Nanobody side chains on the helical face of tubulin-specific chaperone A

The nanobody covers a helical surface of tubulin-specific chaperone A from Dictyosteliales. One long helix supplies most of the site, mixing small, hydrophobic and charged side chains, and a helix near the N-terminus supplies an adjoining patch. All structures and binding effects described here come from computation, not experiment.

Target sequence: MVLDTKRSLKIKIDALKRLEKDYMLYKKEEQLQIENVERFKADETKDIYDVKKQIEILDENKTMIIDSVSRVTAFLVQFSEFLEEHKNEDDGSEIWKDSYDIIDQISTKFLGE

Starting nanobody: EVQLVESGGGLVQPGGSLTLSCAASGSSISDYVLAWYRQAPGKKRELVAGISPSGQTLYMDSVKGRFTISRDNAKNSVYLQMNSLRAEDTAVYYCAATGPPGGDNLDVDVYWGQGTLVTVSS

Predicted complex (target, then binder):
């Protein structure tokens, strides 16, 4: 039903915004851990195992970032598919415009980089 | 659990073509969004192409018209046909499978292959 479609669009917009926010938090954590690794390397009280442990934490963080990109990408593909599937219900309302706009905005950010 | 194995990478001349394959085992990937990513040395891993369970595709701008993603659910596989290859396409290519979201569950499973190297060089 058209009303159910508009409700679904709002949920998907909010979900995509949530996924983008999660990515940005992981990116911030990565930057902090990069700095931490360098601090440990320069610290004469830290041995090679101390530094290796910090590098392992950084590697785990990088995995989380890559997973986050995959979740954004998968959601973009499915959201685009939902829009195409329901395009005959597009009445030009703001929720439809917002849906196309957020997909374009996020695609540019994640696919153009 | 899903395990992904890429193949088909190698050395190719500029303007050449390669087909990458990614075979899944452990579970069916028919309900998964499948994608190819690439990572050049010193660069971030970037999305190349994605394909939905129903076959809807998405491509990064720099590969549109040159690369084609496809899936074969019966063979539990995803492919990337790469044509008109350029030096900037040189990278390790990874396939990924991302599980379907369930309602408002966004913390879905993500599986990665270990990568296959593509080198575009004279």
């Amino acid at each position: 039903m058209v009303l159910d479609t508009k409700r679904s669009l709002k949920i998907k917009i909010d979900a995509l915004k949530r996924l983008e926010k999660d990515y940005m938090l992981y990116k911030k954590e990565e930057q902090l851990q990069i700095e931490n690794v360098e601090r440990f390397k320069a610290d004469e009280t830290k041995d090679i195992y101390d530094v290796k442990k910090q590098i392992e934490i950084l590697d785990e963080n990088k995995t989380m970032i890559i997973d986050s990109v995959s979740r954004v990408t998968a959601f973009l593909v499915q959201f685009s598919e939902f829009l195409e599937e329901h395009k005959n219900e597009d009445d030009g309302s703001e929720i439809w415009k917002d849906s196309y706009d957020i997909i374009d905005q996020i695609s540019t950010k994640f696919l153009g980089e | 659990e899903v395990q992904l194995v890429e193949s088909g990478g190698g050395l190719v001349q500029p303007g050449g073509s390669l087909t990458l394959s990614c075979a899944a085992s452990g579970s069916s990937i028919s309900d998964y969004v499948l994608a190819w990513y690439r990572q050049a040395p010193g660069k971030k891993r970037e999305l190349v192409a994605g394909i939905s369970p129903s076959g809807q595709t998405l491509y990064m701008d720099s590969v549109k018209g040159r690369f084609t993603i496809s899936r074969d659910n019966a063979k539990n596989s995803v492919y990337l046909q790469m044509n008109s290859l350029r030096a900037e396409d040189t990278a390790v290519y990874y396939c990924a499978a991302t599980g379907p979201p369930g309602g408002d569950n966004l913390d879905v499973d993500v599986y990665w292959g270990q990568g296959t190297l593509v080198t575009v060089s004279s």

Numbering runs sequentially along each chain, not by an antibody scheme. At the start, the binder's framework lies against target I66, S70 and T73, CDR1 meets A74 and Q78, and CDR2 reaches V77 and E81. CDR3 spans both helices, from R71 to A15 and L19. Each mutant is compared with the parent, the best design so far.

1. A96M, P100T and L106I together give a far poorer predicted binder. In the parent, binder A96 and P100 only graze the target, whereas L106 nestles among target A15, R18, L19 and F75. The mutant cannot be placed reliably on the target, so its contacts are unknown. Moving the side-chain branch at 106 might spoil that fit, but any of the edits could be responsible.

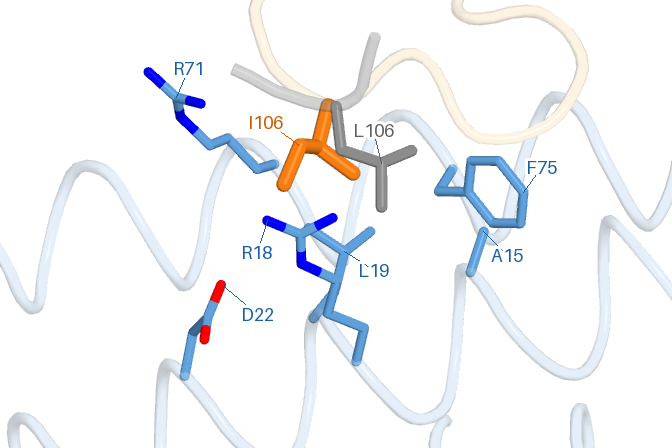
L106I beside target A15, R18, L19 and F75, with the old side chain gray, the new one orange and target residues blue. In every panel, a dashed line is a polar contact in that particular model; the text follows the consensus of the predictions, so the two can differ.

2. V33Y with S54H is far superior by the score. In CDR1, valine rests on target A74 and Q78; tyrosine keeps A74 and reaches T73, lying against it and forming a hydrogen bond. In CDR2, histidine replaces serine's hydrogen bond to target E81 with simple contact. The tyrosine's reach and polar tip plausibly explain the gain, although the edits are not separated. Both are carried forward.

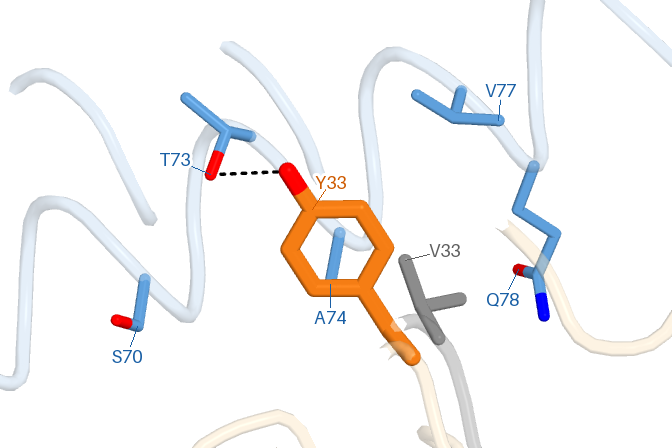
V33Y with target T73, A74, V77 and Q78.

3. Y33T and D107E are predicted to be severely damaging as a pair. Threonine touches target A74 and hydrogen-bonds to Q78, but gives up T73. In CDR3, D107 forms a salt bridge with target R18 while sitting near the like charge of D22; glutamate loses the bridge and only brushes target R71. Either loss could matter, and keeping a charge evidently need not keep its pairing.

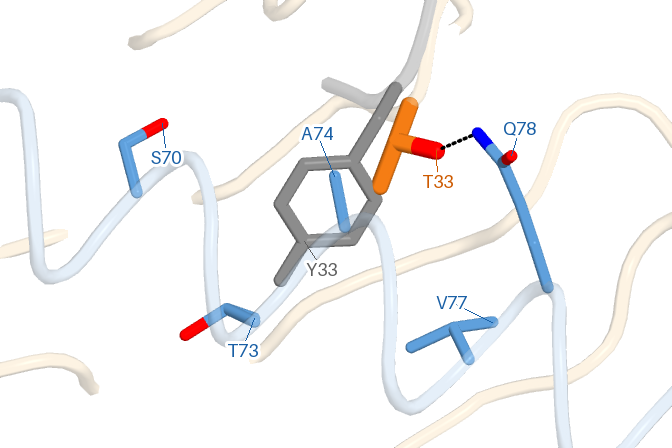
Y33T near target T73, A74 and Q78.

4. Y33V with H54N makes a poorer predicted binder. Valine returns to target A74 and Q78, without the bond to T73. Asparagine at 54 gains hydrogen bonds to target E81 and E85, as suits an amide facing carboxylates. A reasonable inference is that these bonds, which must compete with water, do not repay removal of the aromatic ring.

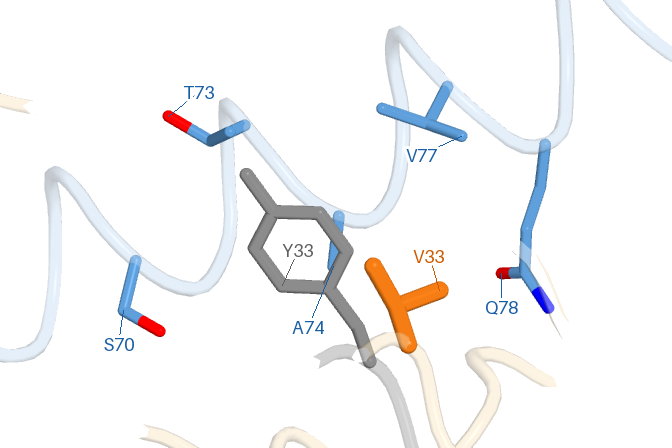
Y33V alongside target T73, A74 and Q78.

5. P101N is predicted to be tolerated, with essentially no change, and the parent stays. The CDR3 proline leans on target F75, while asparagine makes only glancing contact with A74 and Q78. Meanwhile, target S70 switches its hydrogen bond from binder Y37 to T98. The proline's contact appears dispensable in this parent.

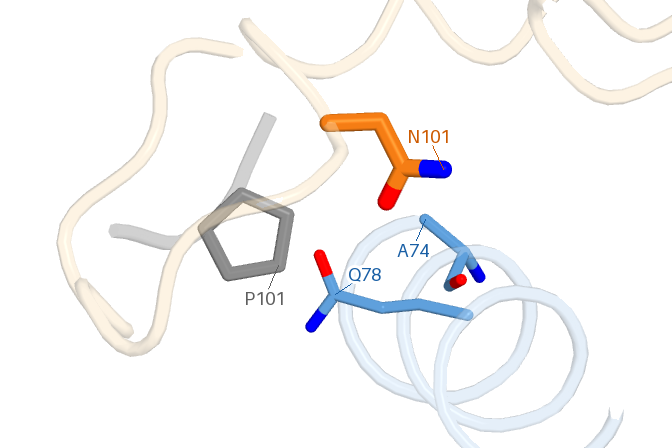
P101N near target A74 and Q78, with the old binder laid onto the new pose.

6. T98E plus P101M is far inferior by the score. In the parent, T98 sits against target R71 and A74, and P101 against F75. No dependable bound arrangement emerges for the mutant, so new contacts cannot explain the result. Since 101 accepts asparagine, suspicion falls on fitting a long, charged glutamate at 98, though methionine is not cleared.

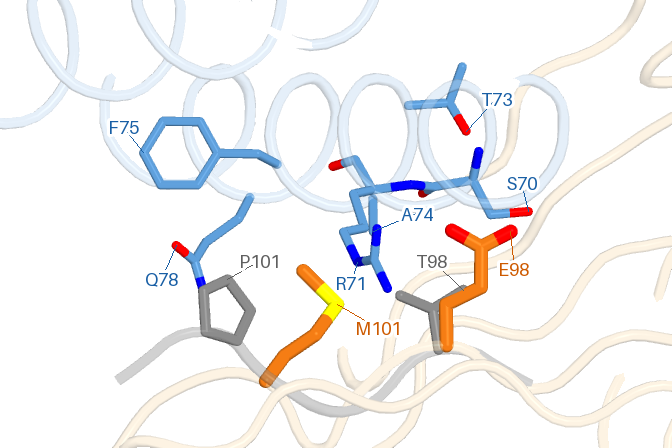
T98E and P101M near target R71, A74 and F75, with the mutant laid onto the parent's pose.

7. Q56F yields a better predicted binder. The CDR2 glutamine contacts target V77 and E81, whereas phenylalanine lies across S80, E81 and E84. Even acidic residues offer methylene groups that a flat ring can cover, which may explain the benefit. Binder Y33 also shifts from target T73 toward V77 and Q78, hydrogen-bonding to the latter. This isolated edit joins the parent.

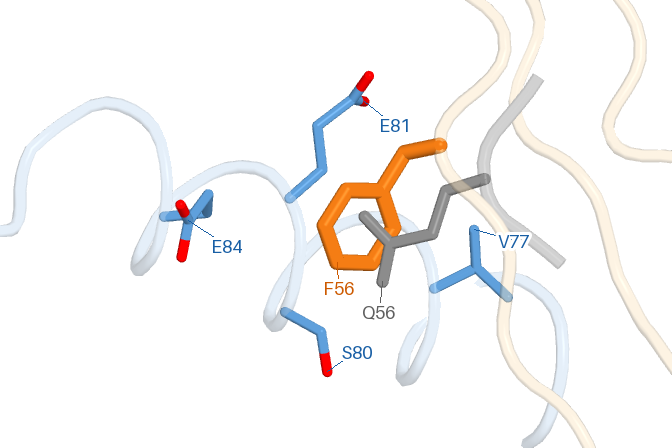
Q56F with target V77, S80, E81 and E84.

8. H54S, G102S and G103P are together predicted to be advantageous. Serine at 54 restores the hydrogen bond to target E81, which histidine now scarcely reaches. Position 102 has no lasting target contact before or after, while proline at 103 firms up glycine's faint contact with target I11. Replacing glycines may also stiffen CDR3. The credit cannot be divided, and all three edits pass into the parent.

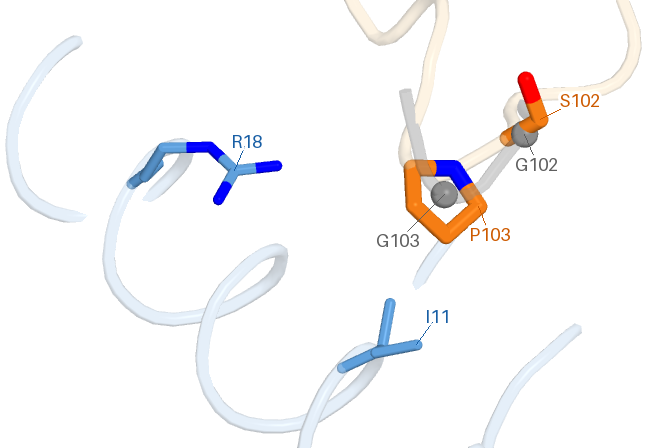
G103P and G102S near target I11 and R18.

9. V108F is inferior by the score. Both residues contact target R71 and hydrogen-bond to it through the binder backbone, and phenylalanine additionally reaches L19. However, binder L106 loses target F75, T98 loses R71, and Y33 loses its bond to Q78. The larger ring seems to win its extra contact by unsettling the rest of the interface.

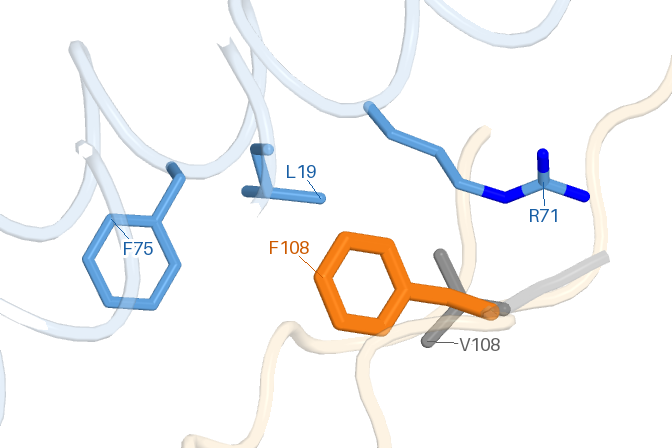
V108F among target L19, R71 and F75.

10. D107S combined with V108F gives a poorer predicted binder. In this parent, D107 forms a salt bridge with target R71, which neutral serine only skims. F108 preserves valine's backbone bond and contact with R71, but binder T98 again loses that arginine. Because V108F is unfavorable alone, the cost of removing the salt bridge remains uncertain.

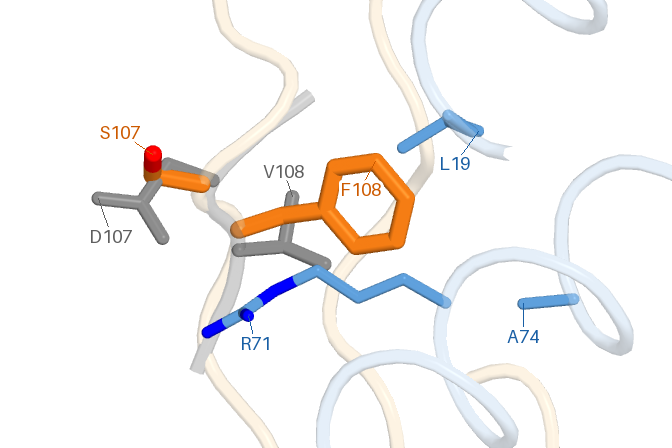
V108F and D107S with target L19, R71 and A74.

11. F56I and V110L are jointly predicted to be damaging. Isoleucine contacts target V77 and E81, leaving S80 and E84, which the ring covered. In CDR3, V110 fits against target D67, S70 and R71, and the longer leucine loses S70. Both edits keep hydrophobic character, which suggests that shape matters at one or both sites.

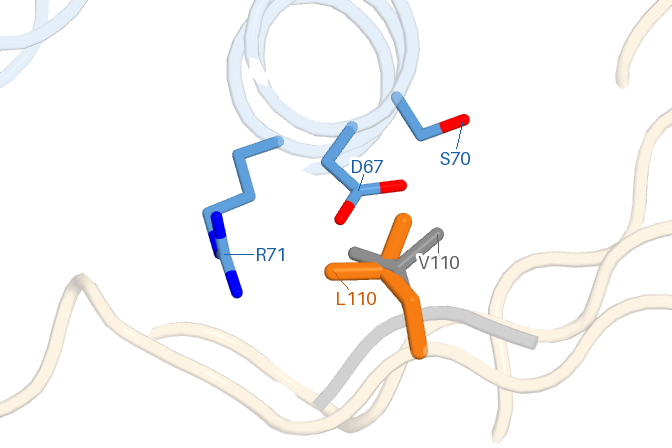
V110L beside target D67, S70 and R71.

12. G50N with T98Y produces a much poorer predicted binder. In CDR2, asparagine strengthens glycine's marginal contact with target V77 and hydrogen-bonds to the backbone of T73. Tyrosine at 98 touches target S70 and A74 but lacks threonine's bond to S70 and contact with R71. That arginine also loses its salt bridge to binder D107 and its packing with V108, so added bulk may be displacing it.

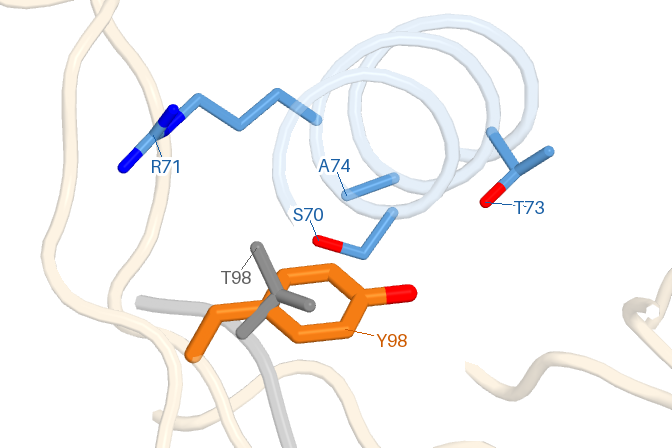
T98Y with target S70, R71, T73 and A74.

13. S54N, P101L and V110Y leave the mutant far inferior by the score. Asparagine loses serine's hydrogen bond to target E81. Leucine retains proline's contacts and adds target R71, while tyrosine at 110 bonds to D67 but gives up valine's contact with S70. Binder T98 loses its hold on target S70 and R71. Crowding around the arginine is a possible cause, though no edit is isolated.

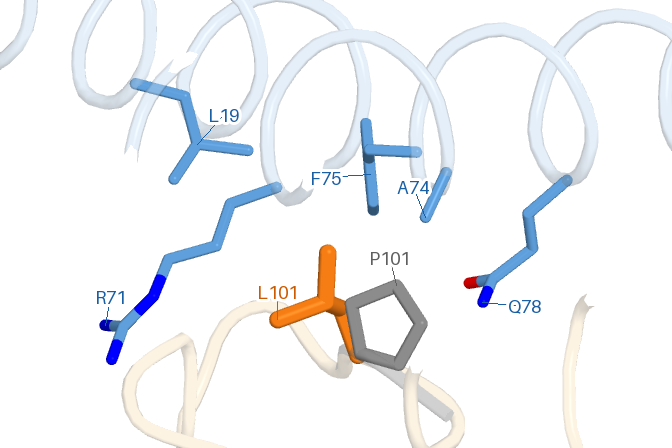
P101L near target R71, A74, F75 and Q78.

14. Y33L alone is predicted to be severely damaging. Leucine still touches target A74 and V77, but tyrosine's contact and hydrogen bond with Q78 disappear. Hydrophobicity thus seems insufficient here. A need for a long ring with a polar tip would also fit the valine and threonine mutants, even though threonine can itself bond to Q78.

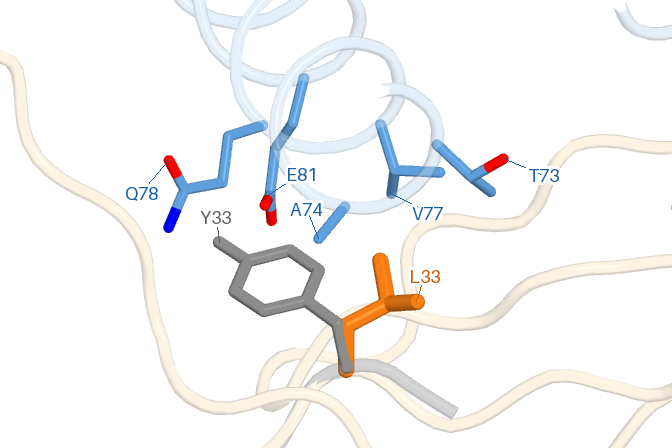
Y33L beside target A74, V77 and Q78.

15. P103Y plus V110H makes a far poorer predicted binder. Tyrosine maintains proline's contact with target I11. Histidine gains hydrogen bonds to target D67 and R71 but loses valine's close fit against S70 and R71, and binder T98 lets go of both. As with leucine and tyrosine, a larger residue at 110 may fit badly, although losing proline's rigidity could contribute.

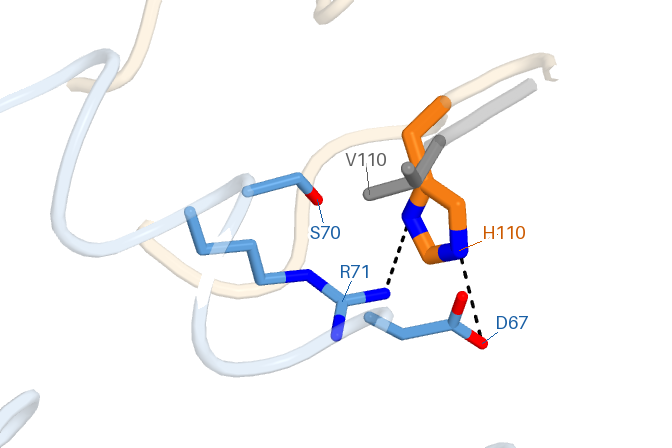
V110H with target D67, S70 and R71.

16. I51F, T98M and P101G are, in combination, far inferior by the score. In CDR2, I51 just grazes target V77, and phenylalanine finds no persistent contact. Methionine at 98 loses the bond to target S70 and the contact with R71. Glycine gives up proline's contacts with target A74 and F75 and its backbone bond to Q78. A looser CDR3 is a plausible cause, but the edits cannot be judged separately.

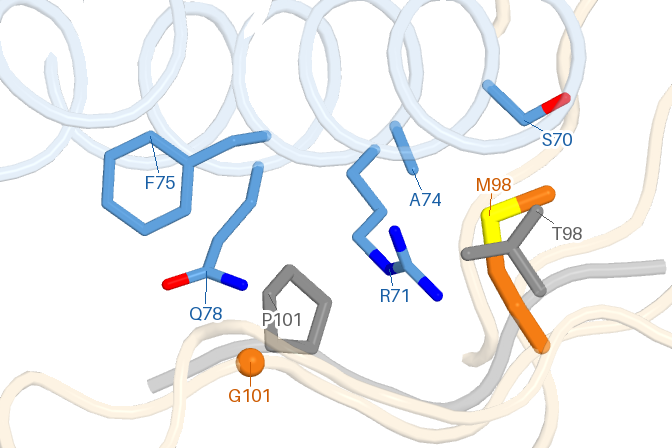
T98M and P101G near target S70, R71, A74, F75 and Q78.

The best design overall is mutant 8, a far better predicted binder than the start, with a confidently modelled interface. It carries V33Y, Q56F, G102S and G103P, and position 54 is back to its original serine.

Final nanobody: EVQLVESGGGLVQPGGSLTLSCAASGSSISDYYLAWYRQAPGKKRELVAGISPSGFTLYMDSVKGRFTISRDNAKNSVYLQMNSLRAEDTAVYYCAATGPPSPDNLDVDVYWGQGTLVTVSS

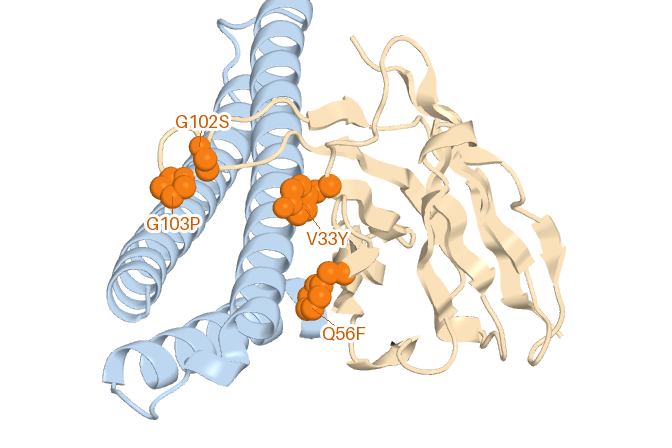
The whole final complex, with the target pale blue, the binder pale orange and side chains that differ from the start as orange spheres.

On this target, the predictions favor aromatic side chains along the long helix: tyrosine at binder 33, covering target A74 and V77 and bonding to Q78, and phenylalanine at 56, lying across S80, E81 and E84. Single edits support both preferences. Around them, the modelled binder uses serines at 52 and 54 to bond to target E81, and framework Y37 and W112 to bond to T73 and D67.

In CDR3, the predictions favor compact residues around target S70 and R71: threonine at 98, valines at 108 and 110, and possibly aspartate at 107. Binder L106 and P103 provide hydrophobic contact with the neighboring helix. Apart from valine at 108, these preferences rest on combined edits and are less certain. The changes to avoid are replacing the rings at 33 and 56 with smaller side chains and enlarging 98, 108 or 110, where added bulk repeatedly comes with lost contacts and poorer predicted binding.